User: The epsilon chain of ATP synthase from Thermotogota offers a nanobody an awkward site: a largely greasy face of β-strands, edged by loops that carry charges of both signs. Greasy side chains suit the strands but leave charges unanswered, while polar ones risk the reverse. What does a design need here? These are the two chains.
Target sequence: MSLNVSIVTPYAKVWEGEAEYLSFRTPFGEMGFLPQRAPIVAQLAVDVIEIKSKGERLLFAVHGGYILNTREKTLIVADAAERPEDIDIHRAEERVKRAEEILKVERDARKRARANAKMQRHLLRIRVYKEHTQTEHK
Starting nanobody: QVQLQESGGGLVQAGGSLRLSCAASGSISSMKVMTWYRQAPGKQREWVATMFPPGFKEYASSVEGRFTLSRDNAKNTVYLQMNSLKPEDTAVYYCNLFYDGSQYWGQGTQVTVSS

Predicted starting complex, target first:
């Protein structure tokens, strides 16, 4: 028995497949779904989602959203989601550096919050990219 | 405290239509995720349809093409338009709101579809 998982954004279906389980982070901690069990709806943090499918571990950088788990499907609805192979690591590193420079001088609270939020999204992309690269060399 | 009230249930012949409403009231700034479930006597509760921000909708395969979600944000109300109803759609329909980390349930509205 497996989960029937889809990861969607407003612009694309990022991944679809059968999974033995998935794990994700909520604001309150890490959660996982196994077939035939789980909460119906949960909120997703800006973090990694791990899916085990066909004996392989897949990682996705997910930038917030919701997860719906039902008997017939598990749906992840995210503002944005990327697979590690689709992450432009150089751009992500550049964006973190740019955000750090803004935060050194910016005093407006709203502008600081936006810069920090952008930085956290790119830090997630870097983390997911590096974790995937390390896993592939094993 | 958030409260949900379903309405629009009733008796209808097969092939007919009903529109269910789920209105949210109380201490709520906005609806986030609204879900319809249904439960027939002697069966487990079944997922029907969910509306996610910013308006993404997903349906159970048994109702897709026949049921349609819509939303009135000003009234904090979600609607389930049910067309081409079948006897197997007979159930108590419940709405559920996922808000601020918690789930809230209405008391349900009966839908009966006669052949």
């Amino acid at each position: 028995m497996s989960l029937n998982v889809s990861i969607v954004t407003p612009y694309a279906k990022v991944w679809e497949g059968e999974a033995e389980y998935l794990s994700f982070r909520t604001p309150f901690g890490e959660m996982g779904f196994l077939p035939q069990r789980a909460p119906i709806v949960a909120q997703l943090a800006v973090d990694v989602i791990e899916i085990k499918s066909k004996g392989e571990r897949l990682l996705f950088a997910v930038h917030g959203g919701y997860i719906l788990n039902t008997r017939e499907k598990t749906l992840i609805v995210a503002d944005a989601a990327e697979r590690p192979e689709d992450i432009d690591i150089h751009r992500a590193e550049e964006r973190v550096k740019r955000a750090e420079e803004i935060l050194k001088v910016e005093r407006d609270a709203r502008k600081r919050a936006r810069a920090n939020a952008k930085m956290q999204r790119h830090l997630l992309r870097i983390r997911v990219y590096k974790e995937h690269t390390q896993t592939e060399h094993k | 405290q958030v409260q949900l009230q379903e309405s629009g249930g009733g008796l209808v012949q097969a092939g007919g239509s009903l529109r269910l409403s789920c209105a949210a009231s109380g201490s709520i700034s906005s609806m986030k995720v609204m879900t319809w479930y249904r439960q027939a006597p002697g069966k487990q509760r079944e997922w029907v349809a969910t509306m996610f921000p910013p308006g993404f909708k997903e349906y159970a395969s048994s109702v897709e093409g026949r049921f349609t979600l819509s939303r009135d944000n000003a009234k904090n109300t979600v609607y389930l338009q049910m067309n081409s109803l079948k006897p197997e759609d007979t159930a108590v329909y419940y709405c559920n709101l996922f808000y601020d980390g918690s789930q809230y349930w209405g008391q349900g509205t009966q839908v009966t579809v006669s052949s």

Reply: Start with what is in place, numbering each chain sequentially. The target's strands present V41, Y66, L68, L75 and V77, with K73 and D79 in nearby loops. On the binder, CDR2 lays F52 and F56 on the strands, and its E58 forms a salt bridge with target K73. V33 in CDR1 and F98 in CDR3 cover target V41 and Y66. The structures and the binding changes discussed here are all computed; none has been measured.

User: The first trial makes three replacements: K32W and V33F in CDR1, and F98W in CDR3. What happens?

Reply: Computed binding goes down by a wide margin, so the starting design remains the working design. Before the change, binder V33 packs against target V41 and Y66, F98 covers V41, A42, Q43 and Y66, and K32 only grazes Y66. Afterwards the model cannot place the variant reliably, so there are no new contacts to read. Three bulkier aromatic side chains may be too much for this patch, though the trial cannot say which one matters.

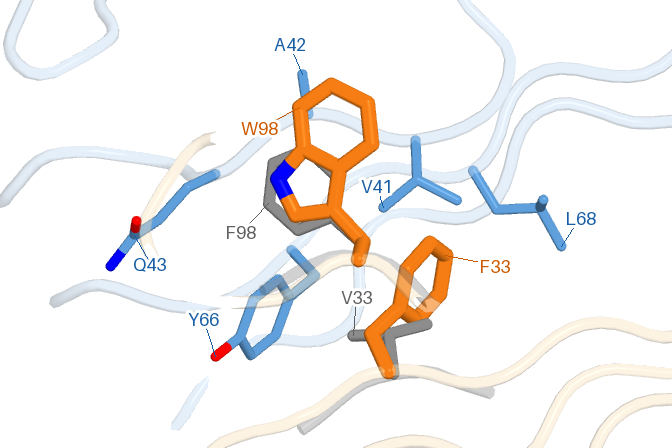
Old side chains in gray and new ones in orange show V33F and F98W, laid onto the earlier design's pose, near target residues V41, A42, Q43, Y66 and L68 in blue. Throughout, dashed lines are the polar contacts of just the one model drawn; the discussion ignores those that don't recur across predictions.

User: Now M31K in CDR1, P54F in CDR2 and F98Q in CDR3, again on the starting design.

Reply: Computed binding goes up, and all three replacements are carried forward. M31 and P54 had no steady contact with the target. K31 now forms a salt bridge with target D79, and its backbone hydrogen-bonds to Y66. F54 packs against P10 and D79. Q98 gives up most of F98's packing, keeping V41 and adding a side-chain hydrogen bond to that residue's backbone. A positive charge facing D79 is a plausible part of the gain, but the three replacements arrive together and none can claim it alone.

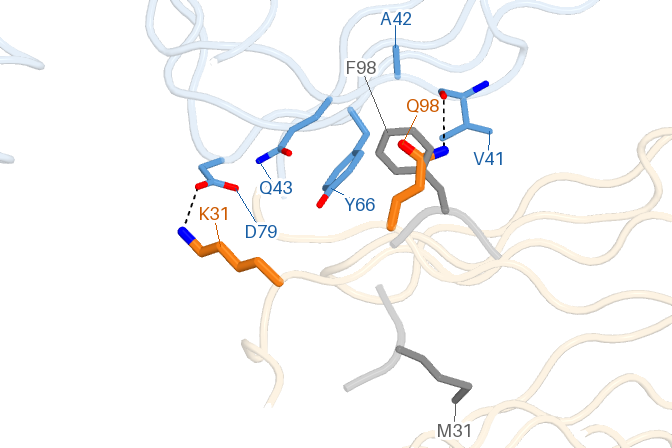
M31K and F98Q are shown with target residues V41, A42, Q43, Y66 and D79.

User: From that working design, try K32L and T35N in CDR1 with F52N in CDR2.

Reply: Computed binding goes down, and the drop is large; the working design stays put. Binder F52 had been lying across target Y66, L68, L75 and V77, while T35 brushed V41 and K32 had no steady contact. The variant gets no dependable placement. Small, polar asparagine is a poor stand-in for phenylalanine on such a greasy patch, which may account for part of the loss.

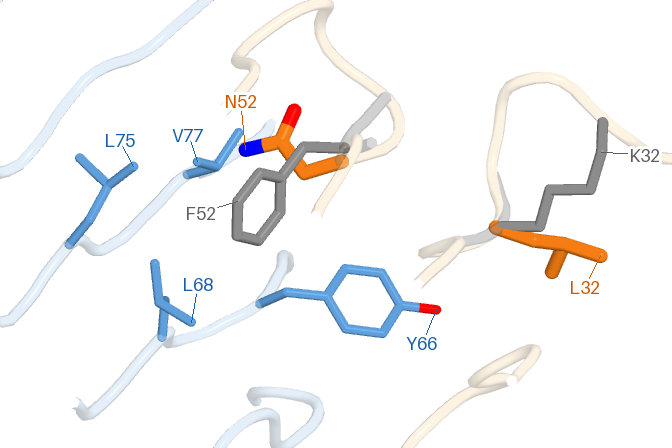
F52N and K32L are laid onto the earlier design's pose beside target residues Y66, L68, L75 and V77.

User: What if CDR3 takes Q98Y and G101S?

Reply: That sends computed binding down, plainly but not drastically, and neither replacement is kept. Y98 spreads over target V41, A42, Q43 and Y66, but the hydrogen bond from Q98 to V41's backbone is gone. S101 packs against F28 and hydrogen-bonds to Q43, where G101 had used its backbone. More contact does not bring stronger predicted binding here. Losing the glutamine's polar link may be one reason.

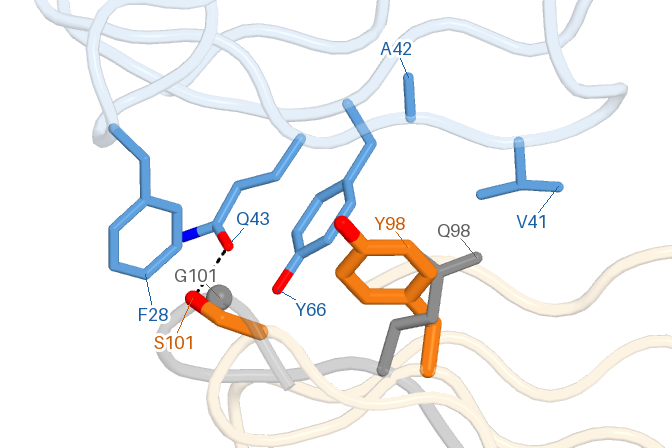
Q98Y and G101S are shown near target residues F28, V41, A42, Q43 and Y66.

User: Next, one replacement in each loop: V33M in CDR1, F56I in CDR2 and G101Y in CDR3.

Reply: Computed binding goes down sharply, and the working design is unchanged. M33 reaches target V41 as well as Y66, and Y101 adds packing on P27 and Q43 while keeping its backbone hydrogen bond to Q43. Against that, I56 holds only V77, where F56 also covered V8, T9 and P10, and framework W47 loses I40. The smaller, non-aromatic I56 covers less surface, a possible contributor to a fall that the trial cannot divide among its replacements.

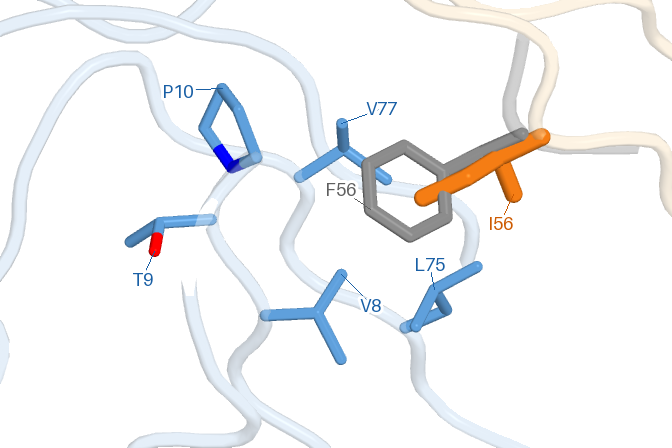
F56I is shown against target residues V8, T9, P10, L75 and V77.

User: Then K32R in CDR1, with T50M and F54E in CDR2.

Reply: Down again, and far down, in computed binding; nothing is carried forward. In the working design F54 packs on target P10 and D79, T50 skims V41 and L68, and K32 makes no steady contact. The model loses confidence in where this variant sits. One likely problem is E54, which would put a negative charge near the target's own negative D79.

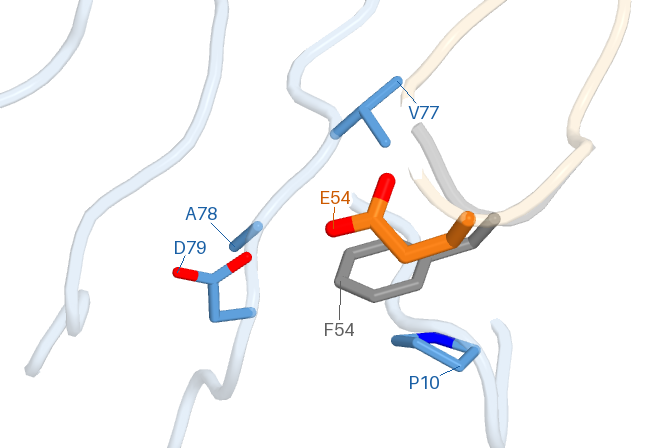
F54E is shown near target residues P10, V77, A78 and D79.

User: Suppose K31M and F54I are tried together, undoing one earlier gain and altering another.

Reply: Computed binding goes down, by a clear amount, so K31 and F54 both stay. M31 has no steady contact, which removes the salt bridge to target D79 and the backbone hydrogen bond to Y66. I54 keeps P10 but loses D79, and neighboring F56 lets go of T9 and P10. Q103 picks up a hydrogen bond to V41's backbone, evidently not enough to compensate. Uncharged methionine cannot pair with D79, which probably hurts, although F54I may share the blame.

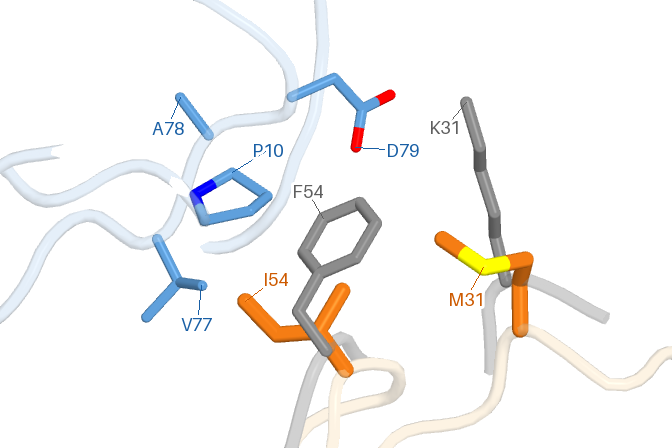
F54I and K31M are shown with target residues P10, V77, A78 and D79.

User: How about F54L in CDR2 with Q98R and D100G in CDR3?

Reply: Computed binding goes down heavily, and the working design stands. F54 had its packing on target P10 and D79, Q98 its hydrogen bond to V41's backbone, and D100 a light touch on F28, Q43 and Y66. None of these can be followed into the variant, because its predicted position is unreliable. R98 brings a bulky charge to a spot held by a neutral side chain, a possible source of trouble, but the replacements are not separated.

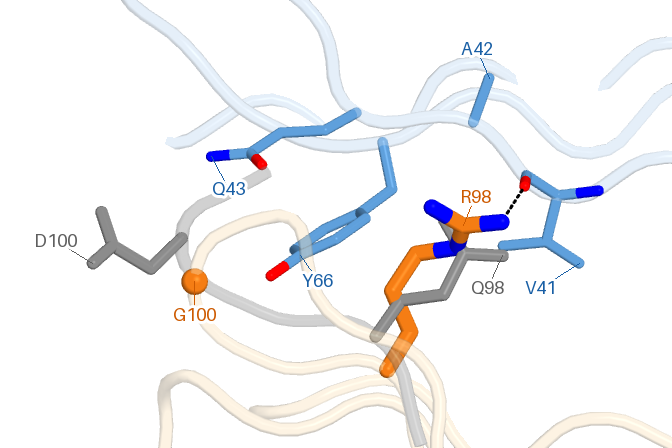
Q98R and D100G are shown near target residues V41, A42, Q43 and Y66.

User: The next set is P53A and F56Y in CDR2, plus G101L in CDR3.

Reply: It takes computed binding down, moderately, and is dropped. A53 loses the packing that P53 had on target Y66. Y56 keeps V8 and gains L75, but gives up T9, P10 and V77. L101 packs on P27 and F28, while the backbone hydrogen bond to Q43 disappears. Alanine's smaller side chain offers less to Y66, one modest reason among several possible ones.

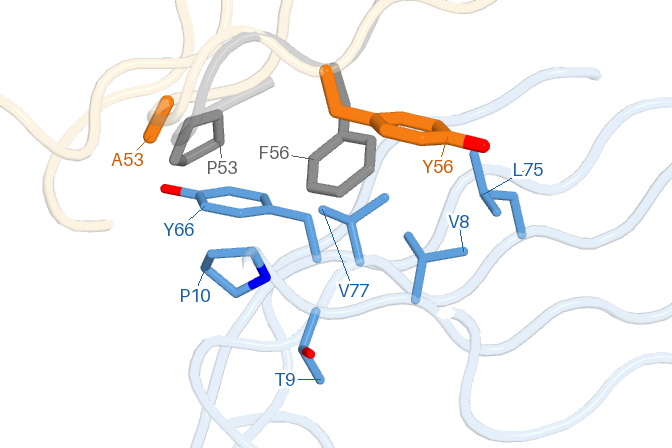
F56Y and P53A are shown against target residues V8, T9, P10, Y66, L75 and V77.

User: And K32I in CDR1, F56K in CDR2 and G101I in CDR3?

Reply: A steep fall: computed binding goes down, and the working design is retained. F56 had packed on target V8, T9, P10 and V77, and G101's backbone had bonded to Q43; K32 had no steady contact to lose. The variant's placement is too uncertain to show what replaces them. A charged lysine suits that mostly nonpolar patch poorly, so F56K is a reasonable suspect, not a proven one.

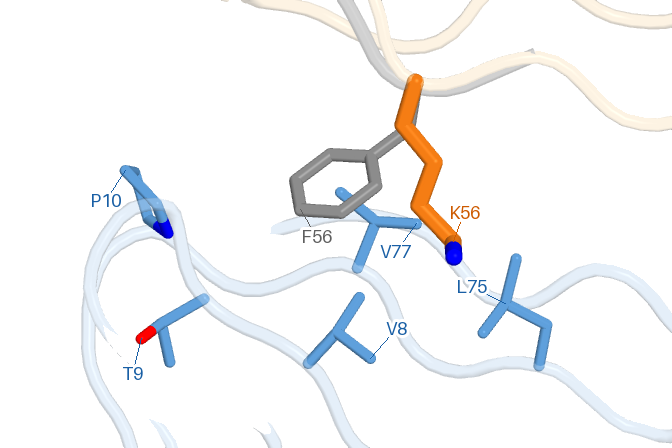
F56K is laid onto the earlier design's pose near target residues V8, T9, P10, L75 and V77.

User: Here is a pair: F52I in CDR2 and G101E in CDR3.

Reply: Computed binding goes down a long way, and both replacements are set aside. F52 spans target Y66, L68, L75 and V77, and G101 offers its backbone to Q43. With the pair in place, the model finds no trustworthy arrangement. Isoleucine is greasy too, so if F52I is at fault, the aromatic ring may matter as well as the greasiness. G101E could equally be responsible.

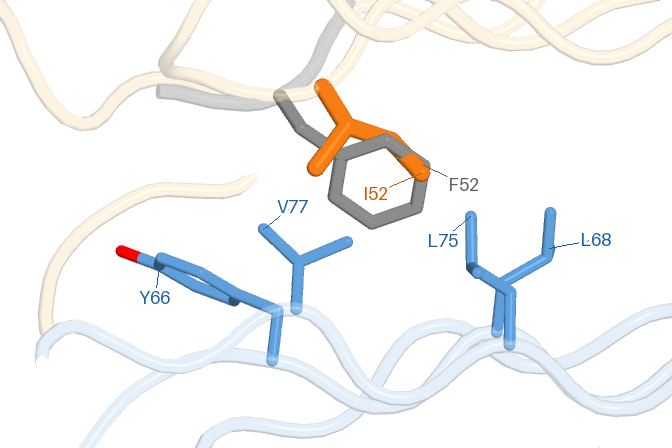
F52I is shown against target residues Y66, L68, L75 and V77.

User: Try V33I in CDR1 with F52Q and E58D in CDR2.

Reply: Computed binding goes down, once more by a large margin, leaving the working design as it was. V33 packs on target Y66, F52 covers the strand patch, and E58 touches L68 and L75 while pairing with K73. The variant has no reliable pose. D58 keeps the negative charge, so loss of charge is not the explanation; polar Q52 on a greasy patch is a likelier one.

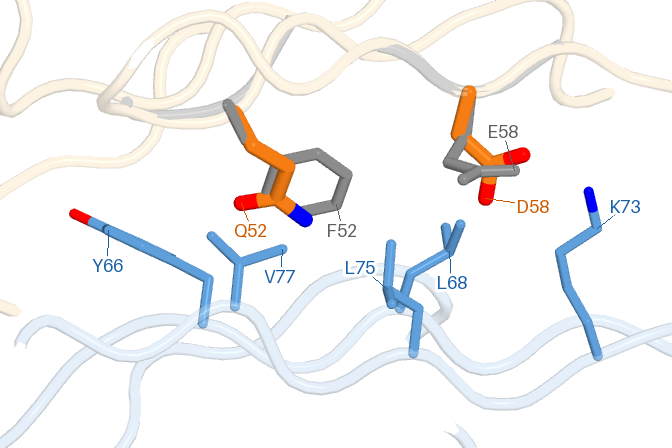
F52Q and E58D are laid onto the earlier design's pose near target residues Y66, L68, K73, L75 and V77.

User: What about E58A in CDR2 and S102K in CDR3?

Reply: Computed binding goes up, and both replacements join the working design. The contacts do not explain it. A58 loses the salt bridge to target K73 and only grazes L68 and L75, while position 102 has no steady contact before or after. What the result does suggest is that the K73 salt bridge is dispensable, at least alongside K102.

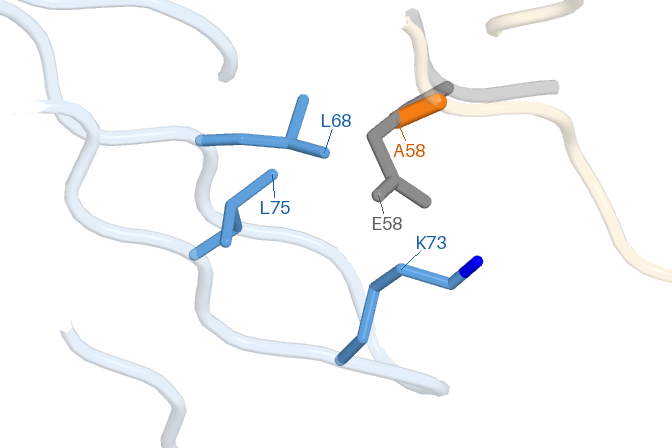
E58A is shown near target residues L68, K73 and L75.

User: With A58 and K102 in place, consider P53V in CDR2, and D100T and G101I in CDR3.

Reply: Computed binding goes down, by a plain margin, and none of the three is kept. V53 swaps P53's packing on target Y66 for a faint touch on V77. T100 and I101 lose the backbone hydrogen bonds to Q43, though I101 packs on F28, and Q98 no longer bonds to V41's backbone. The lost polar links probably outweigh the added greasy contact.

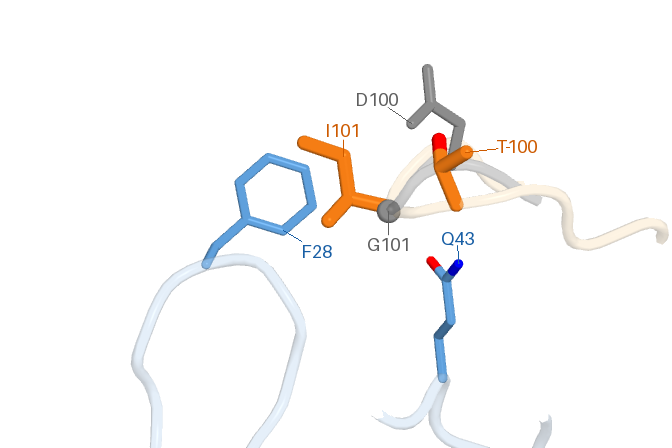
G101I and D100T are shown near target residues F28 and Q43.

User: And F56I in CDR2 with D100R in CDR3?

Reply: Computed binding stays about level, so the working design is not replaced. That is surprising from the contacts: I56 keeps only target V77, R100 has no steady contact, F52 loses L68, F54 loses D79, and the backbone bonds from positions 100 and 101 to Q43 vanish. The listed contacts do not show what offsets those losses.

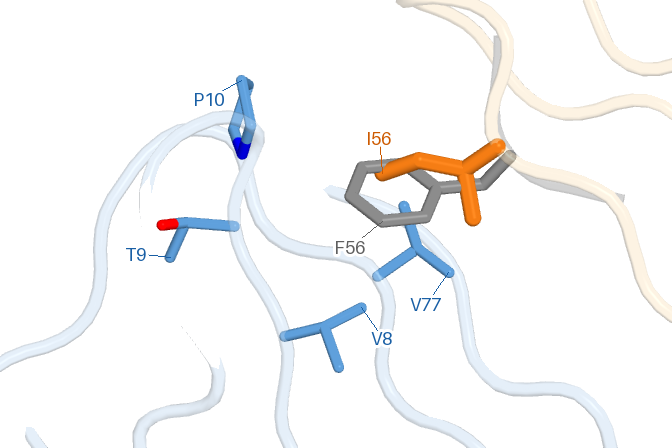
F56I is shown near target residues V8, T9, P10 and V77.

User: Which design comes out best overall?

Reply: The one carrying M31K, P54F, E58A, F98Q and S102K. Its computed binding is far above the starting design's, and its interface is predicted with confidence.
Best design: QVQLQESGGGLVQAGGSLRLSCAASGSISSKKVMTWYRQAPGKQREWVATMFPFGFKAYASSVEGRFTLSRDNAKNTVYLQMNSLKPEDTAVYYCNLQYDGKQYWGQGTQVTVSS

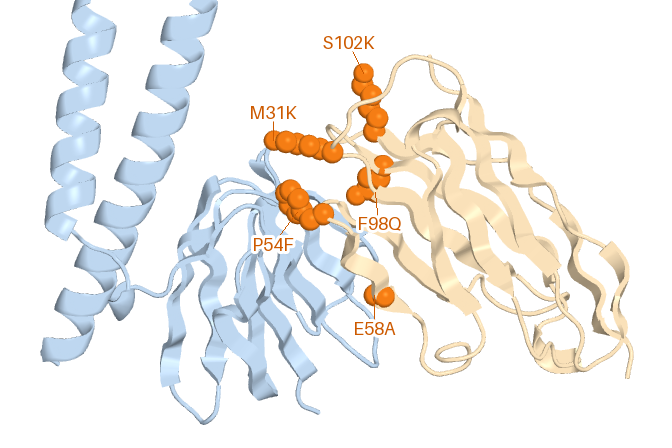
The whole complex shows the target in pale blue and the binder in pale orange, with the side chains that differ from the start as orange spheres.

User: So what does this target want from a binder?

Reply: The predictions favor an aromatic anchor at binder position 52, over target Y66, L68, L75 and V77. Asparagine, isoleucine and glutamine there all came with large falls, though always alongside other replacements. Position 56 also faces greasy surface, but is less strict: isoleucine appears in both a large fall and a level result, while lysine appears only in a large fall.

At the charged edge, lysine at 31 suits target D79, and phenylalanine at 54 suits P10 and D79. Those two rose together and fell together, so their shares are unknown. Glutamate at 54 looks risky beside D79.

At 98, glutamine's bond to V41's backbone is favored over broader aromatic packing, though no trial tests it alone. Keep valine at 33, proline at 53 and glycine at 101; every set that altered them lost predicted binding. Position 100 is less clear, since arginine there came with no net change.

Avoid assuming that every salt bridge pays: the design improved without the one to K73. Nor is more contact always better. Even position 32, which makes little contact, is best left alone, since each set that changed it fell sharply.